# Designing a minibinder for a phospholipase D-like protein

The target is a phospholipase D-like domain-containing protein from Lactobacillaceae.

Target sequence: MQTKDDLRAGIEFGFIDDSVEASGRYQPALLTNQGGDTILDHLTDELHTTKGFTFAVAFVTEGGLIDIKSTLNDLAQKGIRGRLITSNYLDFNQPKVFKELLKLPNVDVRIINENGFHTKAYSFNHGDYTSVIIGSANLTQTALKKNFEWNLRVTSTGADVKIMDRFFRHRKVPLPRKIFKTRISAKMA

Starting binder sequence: MTLEEILEQVKELPEELSEVFMAYLELLSEELQKNPEKAIKSLAKVLKMMQKAQKEFEEEEEESSS

Structure prediction before any mutation:
Amino acid sequence: MQTKDDLRAGIEFGFIDDSVEASGRYQPALLTNQGGDTILDHLTDELHTTKGFTFAVAFVTEGGLIDIKSTLNDLAQKGIRGRLITSNYLDFNQPKVFKELLKLPNVDVRIINENGFHTKAYSFNHGDYTSVIIGSANLTQTALKKNFEWNLRVTSTGADVKIMDRFFRHRKVPLPRKIFKTRISAKMA
Amino acid sequence: MTLEEILEQVKELPEELSEVFMAYLELLSEELQKNPEKAIKSLAKVLKMMQKAQKEFEEEEEESSS
């Protein structure tokens, strides 16, 4: 049985420091639609055990929503809520998709009116750890099941680690005010 | 491995993978300032993983076209 301190060390230092052993679930993983599992399979697995989630995706389609809607409804019955942040690129996020998003009872939807919001990040709070999937897959049926998409799943053990908060501070996009507390320069990259 | 060496190798990845790597680098930006040695090891680990995936993808393409 792995203790909480061993879990934290494995994720934080195994993730960052190769000398620390961690179980395969907590190691970084490159996710694609090739082989047996799709990106949708990985998202669904994360949703099944999440206590709360945040999706920041530039594009959402009806097909993408249909693929996860049943799982989101199951979460709603458990009182589990999420947040979805997306853009208003008119040609890509049609008004009918916004209507469907607003019908989701357990999802707080925010729409960014800024050009250049191209984020594709999915964050899942699991209590003792947080999973984040970052990469190229928007919330669309083809990106989640068919295309060659590259996504990196990473984890953090800090209680209430706010990975998405750090991610958005570097992007300089207008987000919910409670997420942004300080600006962090990206000049090291 | 240095951060500079990592970034040079990232340029050789397919654009889609390099974009994912740069997103991960942004996620680690605070840790790079606080604990650069460990953050660089994590970046190197992800780079190796992506290079392996690229190699396996190229091998699959060769088999499919033969």

All structures and binding effects here are model predictions, and experiments might show something different.

## The binder's second and third helices

Is the Tyr24→Thr/Glu26→Ala variant predicted to bind the target more tightly than the starting design? No, predicted binding is weaker. On the binder's second helix, Tyr24 lies across the target's Ile134, Leu152 and Val154, a hydrophobic stretch of strand, whereas the shorter threonine reaches only Leu152. Binder Glu26 only grazes the target's His170 and Arg171, and alanine makes no lasting contact. Other binder residues pick up some packing, but losing the ring is the likelier cause.

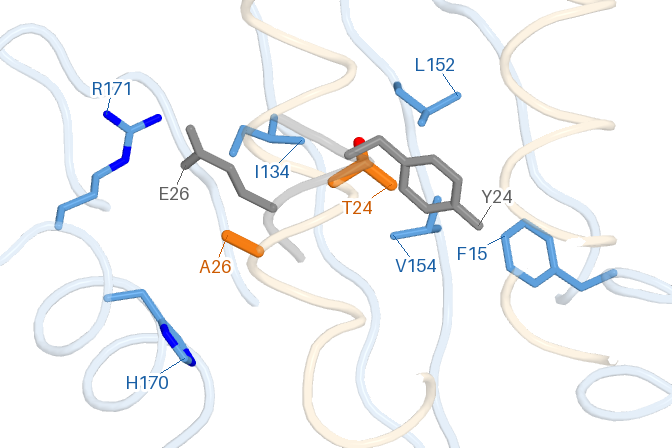
Tyr24→Thr/Glu26→Ala near the target's Ile134, Leu152, Val154 and His170, with old side chains gray, new ones orange and target residues blue. Each close-up shows one of several predicted models, with close polar atoms joined by dashes; a bond that most other predictions lack is treated as absent in the text.

Does Leu32→Arg/Met49→Arg strengthen the binder's modelled hold on the target? No, predicted binding gets weaker. Binder position 32 makes no steady contact as either residue. Met49, on the third helix, packs against the target's Pro28, Ala29 and Leu30. Arginine trades that packing for a hydrogen bond to the Pro28 backbone, and the binder shifts, suggesting that a charged group suits this nonpolar patch poorly.

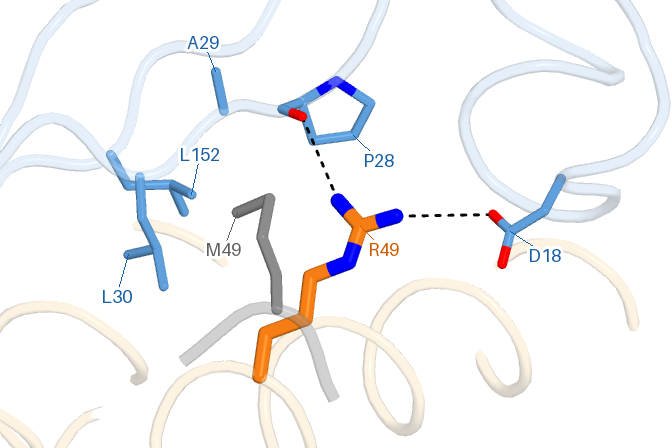
Met49→Arg beside the target's Pro28, Ala29 and Leu30.

Does Glu31→Ile/Ser42→Ala help or hurt? It helps predicted binding. Binder Glu31 has no steady partner, while isoleucine packs against the target's Phe13 and Asp160. Alanine gives up binder Ser42's hydrogen bond to the backbone of target Phe15 and its packing on Ile16. The new packing, or the removal of a negative charge near Asp160, may outweigh that loss, though neither replacement is tested alone. Both are carried forward in the running best.

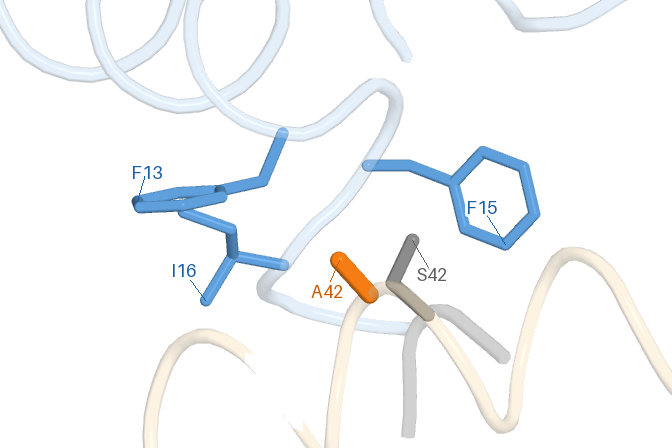
Ser42→Ala beside the target's Phe13, Phe15 and Ile16.

How does predicted binding shift, if at all, with Lys38→Arg/Ala53→Met? It shifts sharply downward. Binder Lys38 forms a salt bridge with the target's Glu12, while arginine pairs with Asp17 and leans on Ile16. Binder Ala53 rests on the target's Trp150, and methionine touches Leu30 as well. Binder Lys45 loses its contact with target Ile16. The contacts do not readily explain so large a fall, although methionine may be too bulky where alanine sits close to the target.

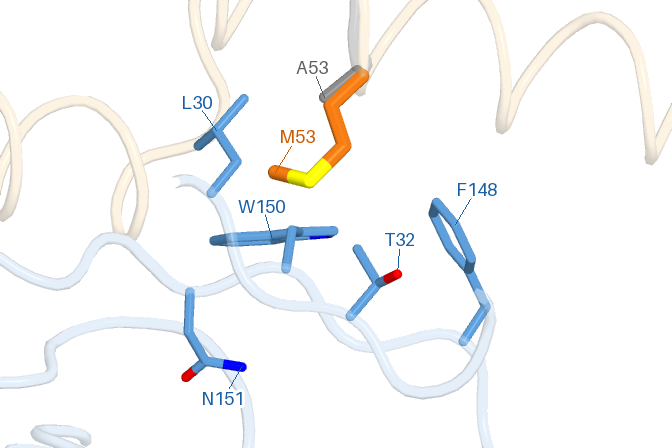
Ala53→Met near the target's Leu30 and Trp150, with the old binder laid onto the new pose.

Is the Val20→Met/Met49→Leu variant expected to bind more tightly than the running best? No, predicted binding is weaker. Binder Val20, on the second helix, sits against the target's Gly135 and Trp150, and methionine extends to Asn151 and Leu152 too. Leucine at binder position 49 keeps the packing on target Pro28, Ala29 and Leu30, while binder Lys45 again leaves target Ile16. Wider contact need not mean a better fit, but this pair alone cannot show which replacement is responsible.

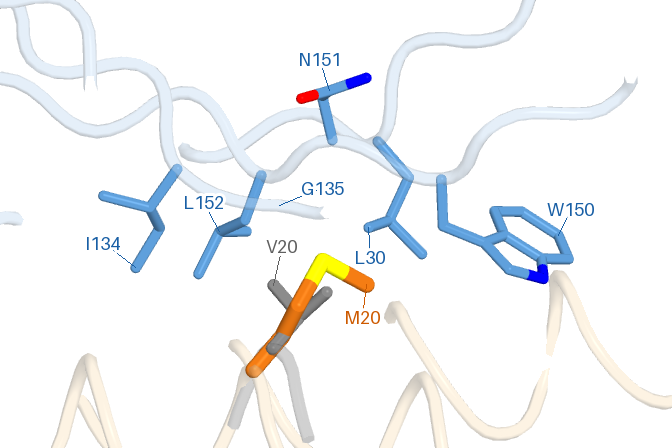
Val20→Met among the target's Gly135, Trp150, Asn151 and Leu152.

Does Leu27→Gly/Met49→Tyr strengthen the computed interaction? No, predicted binding gets far weaker, and the binder can no longer be placed with confidence. In the running best, binder Leu27 packs on the target's Ile163, and binder Met49 covers target Pro28, Ala29 and Leu30. Glycine removes a hydrophobic side chain and tends to destabilize helices, while tyrosine brings a broad, rigid ring. Either could disrupt the fit.

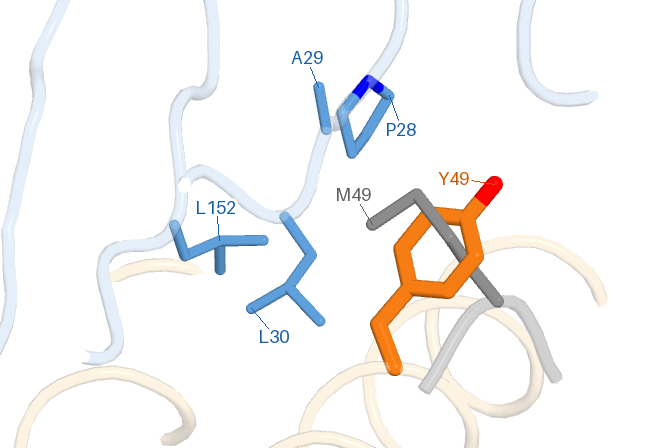
Met49→Tyr with the target's Pro28, Ala29, Leu30 and Leu152.

## The edge beside target Arg166

Does Glu26→Arg/Glu30→Asp help or hurt? Neither, according to the prediction, so the running best stays. Binder Glu26 now lies against the target's Phe167, a contact that arginine does not keep. At binder position 30, aspartate preserves glutamate's salt bridge with target Arg166 despite being shorter. This edge seems tolerant, at least while that charge pair survives.

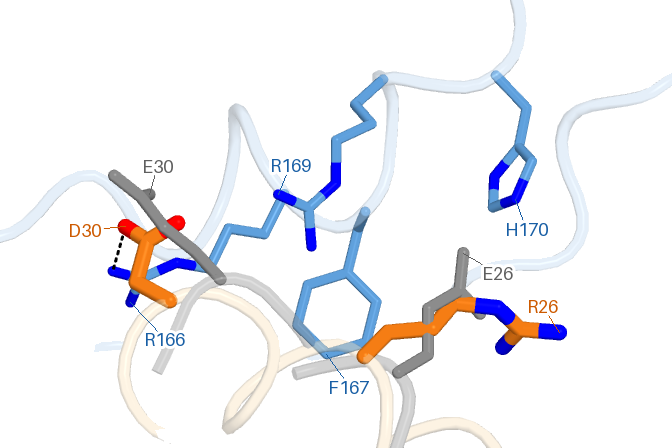
Glu26→Arg/Glu30→Asp near the target's Arg166, Phe167 and His170.

## The hydrophobic face around target Leu30 and Trp150

Which way, if any, does Val20→Met/Glu26→Leu move predicted binding? It moves downward. Beyond valine's partners, target Gly135 and Trp150, methionine reaches Leu30, Ile134 and Asn151. Leucine loses binder Glu26's contact with target Phe167. Elsewhere, binder Pro14 and Lys38 gain contacts, but binder Met50 comes away from target Leu30, and binder Ala53 from target Trp150. Since the previous candidate loses the Phe167 contact at little cost, a plausible reading is that Met20 crowds the center and displaces its neighbors.

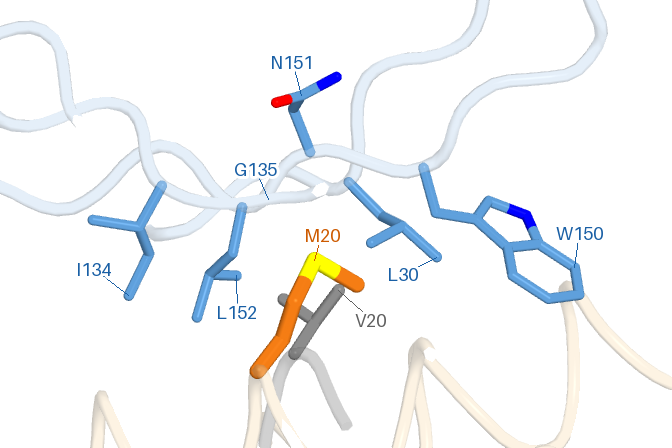
Val20→Met with the target's Leu30, Ile134, Gly135 and Trp150.

Is the variant with only Met49→Leu predicted to bind more tightly than the running best? Yes, it is, and Leu49 is carried forward. Leucine meets the same target residues as methionine, Pro28, Ala29 and Leu30, so the contacts do not explain the gain. Its less flexible side chain may pay a smaller price for settling into place. Binder Lys45 lets go of target Ile16 here too, so that contact appears dispensable. The result also points to Met20 as the liability in the earlier Val20→Met/Met49→Leu candidate.

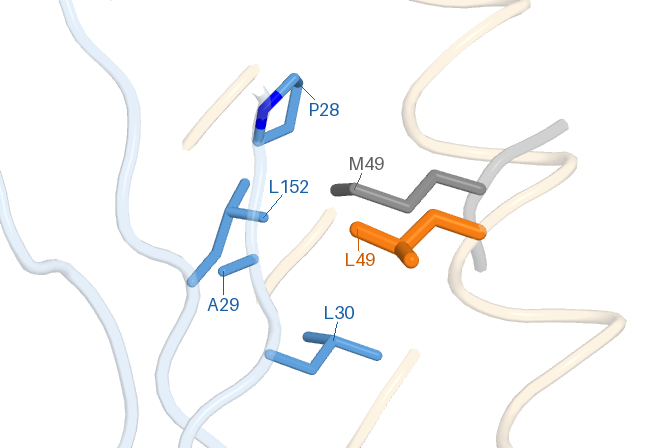
Met49→Leu against the target's Pro28, Ala29 and Leu30.

Does Val20→Gly/Ala53→Val strengthen the binder's predicted grip? No, it gets much weaker, and no reliable bound arrangement emerges. Both original binder residues rest on the target's Trp150, with Val20 also touching Gly135. Glycine probably leaves a hollow, while valine adds branched bulk at position 53, and both favor helices less than the residues they replace. Their effects cannot be separated here.

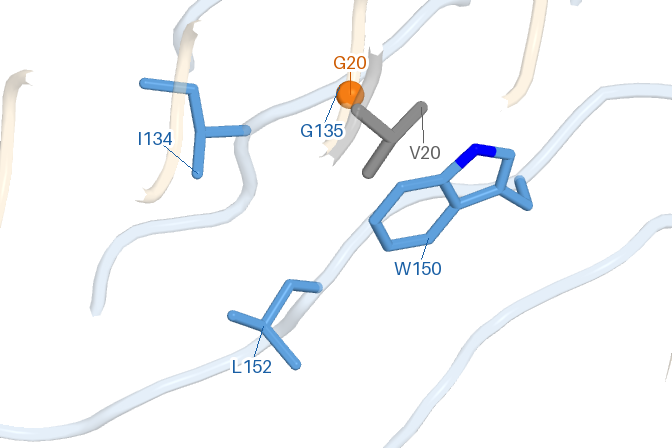
Val20→Gly with the target's Ile134, Gly135, Trp150 and Leu152.

Does Leu27→Trp/Leu49→Phe help or hurt? It hurts predicted binding badly. Binder Leu27 packs on the target's Phe167 in the running best, whereas tryptophan spreads over Phe15, Ile134, Val154, Ser156, Asp160 and Ile163. Phenylalanine at binder position 49 keeps target Pro28 but loses Ala29 and Leu30. Binder Lys38 also loses its salt bridge with target Glu12, and binder Ala53 slides from target Trp150 to Leu30. One or both rings probably keep the helices from seating as before.

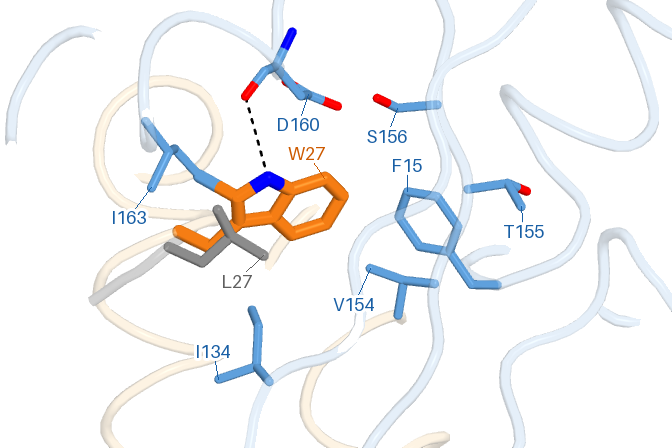
Leu27→Trp among the target's Phe15, Ile134, Val154, Asp160 and Ile163.

What shift, if any, is predicted for Ala53→Leu/Phe57→Leu? Predicted binding shifts downward. Leucine at binder position 53 adds the target's Leu30 to alanine's contact with Trp150. Farther along the third helix, binder Phe57 packs on target Phe148, but its replacement meets Trp150 instead. Losing that aromatic pairing may matter. So may crowding, since every candidate so far with a larger residue at 53 fares worse, though always alongside another replacement.

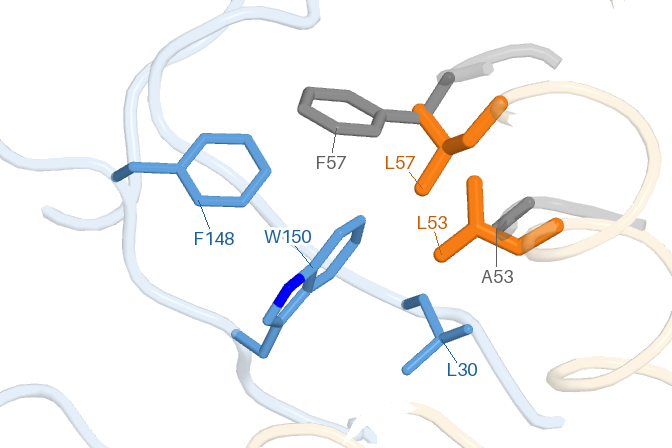
Ala53→Leu/Phe57→Leu near the target's Leu30, Phe148 and Trp150.

Is the Leu17→Asn/Ala42→Gly variant modelled as binding more tightly than the running best? No, predicted binding is far weaker, and the binder's position becomes uncertain. Binder Leu17, on the second helix, packs against the target's Leu30 and Trp150, a greasy surface ill suited to asparagine's polar amide. Binder Ala42 only brushes target Phe13, Gly14 and Phe15. The loss of leucine is therefore the likelier cause, although glycine could also loosen the third helix.

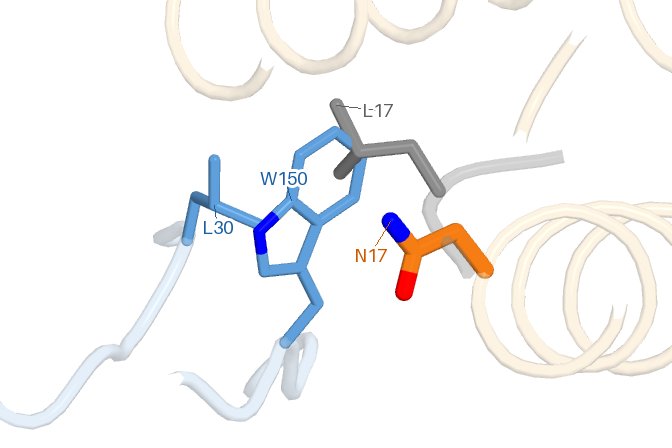
Leu17→Asn beside the target's Leu30 and Trp150.

Does Val20→Lys strengthen the modelled hold on the target? No, predicted binding gets far weaker, with no dependable placement of the binder. As a lone replacement, this shows directly how sensitive binder position 20 is. Valine fits against the target's Gly135 and Trp150, where lysine would presumably have to bury both a longer chain and a positive charge.

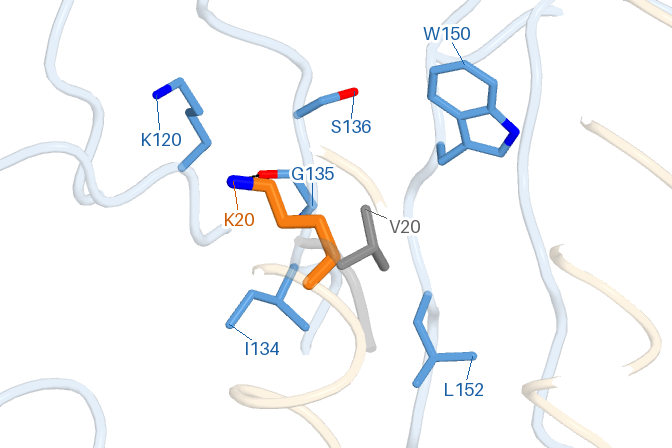
Val20→Lys with the target's Lys120, Gly135, Trp150 and Leu152.

Does Glu16→Gly/Met50→Phe help or hurt? It helps in the prediction, and both replacements join the running best. Binder position 16 only skims the target's Trp150, as either glutamate or glycine. On the third helix, binder Met50 packs on target Leu30, and phenylalanine keeps that contact while reaching Leu152. A ring bridging these leucines is an appealing explanation, but a contribution from Gly16 cannot be excluded.

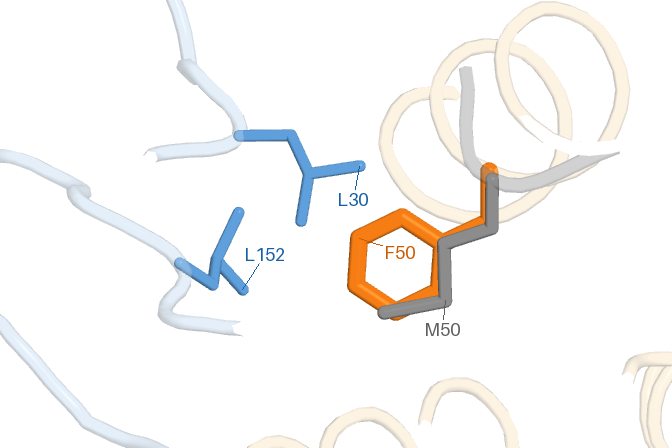
Met50→Phe against the target's Leu30 and Leu152.

## The loop around target Phe15

Does predicted binding shift with Tyr24→Phe/Ala42→Met, and if so, how? It hardly shifts, and the running best stays. Phenylalanine keeps binder Tyr24's packing on the target's Leu152 and Val154 and adds Phe15. Binder Ala42 just grazes target Gly14, while methionine packs on Phe15. The added contacts bring no net benefit, but the result suggests that the ring at position 24 matters more than its hydroxyl.

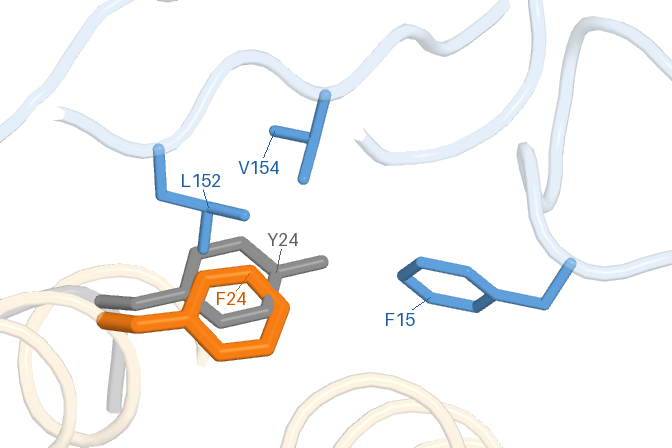
Tyr24→Phe beside the target's Phe15, Leu152 and Val154.

Is the Ala42→Met/Ala53→Gly variant predicted to bind more tightly than the running best? No, predicted binding is essentially unchanged, and neither replacement is kept. Methionine at binder position 42 goes beyond alanine's light touch on target Gly14 to pack on Phe15 and Ile16. Binder Ala53 now only brushes target Leu30, and glycine stays just as lightly engaged with Leu30 and Trp150. Binder Lys45 gains a salt bridge with target Asp18, and binder Phe57 packs on target Phe148. Both replacements seem tolerated, unless a gain and a loss cancel.

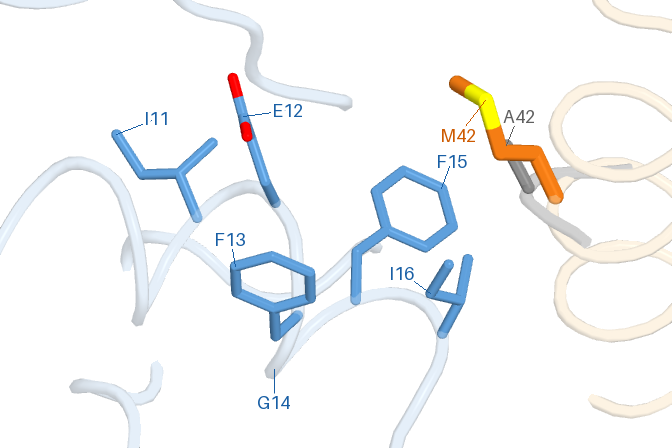
Ala42→Met beside the target's Phe13, Gly14, Phe15 and Ile16.

## The whole interface

The best design overall carries Glu16→Gly/Glu31→Ile/Ser42→Ala/Met49→Leu/Met50→Phe. It is predicted to bind far better than the starting design, and its interface is modelled with confidence.

Final binder sequence: MTLEEILEQVKELPEGLSEVFMAYLELLSEILQKNPEKAIKALAKVLKLFQKAQKEFEEEEEESSS

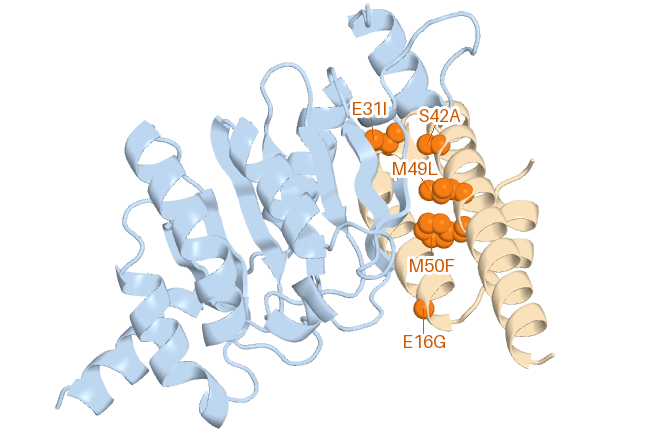
The final complex, with the target pale blue, the binder pale orange and side chains that differ from the start shown as orange spheres.

The predictions favor closely fitted hydrophobic side chains over the target's strands. On the binder's second helix, that means Leu17 against target Leu30 and Trp150, a compact Val20 against Gly135 and Trp150, and an aromatic ring at 24 against Leu152 and Val154. On the third helix, they favor leucine at 49 over target Pro28, Ala29 and Leu30, and probably phenylalanine at 50 across Leu30 and Leu152. Binder Val46, never varied, packs on target Pro28 and Leu152.

Toward the target's helices, the favored design sets Leu27 against Val132, Met164 and Phe167, and Ile31 against Asp160 and Ile163. An acidic residue at binder position 30 pairs with target Arg166, and binder Lys38 pairs with target Asp160. Binder positions 26 and 42 appear more forgiving.

The predictions argue most clearly against lysine or methionine at binder position 20. On the evidence of paired replacements, they also disfavor a polar residue at 17, glycine at 20, threonine at 24, glycine or tryptophan at 27, arginine or an aromatic ring at 49, and anything larger than alanine at 53. Across these predictions, a side chain that suits the size and chemistry of its site does better than one that simply touches more of the target.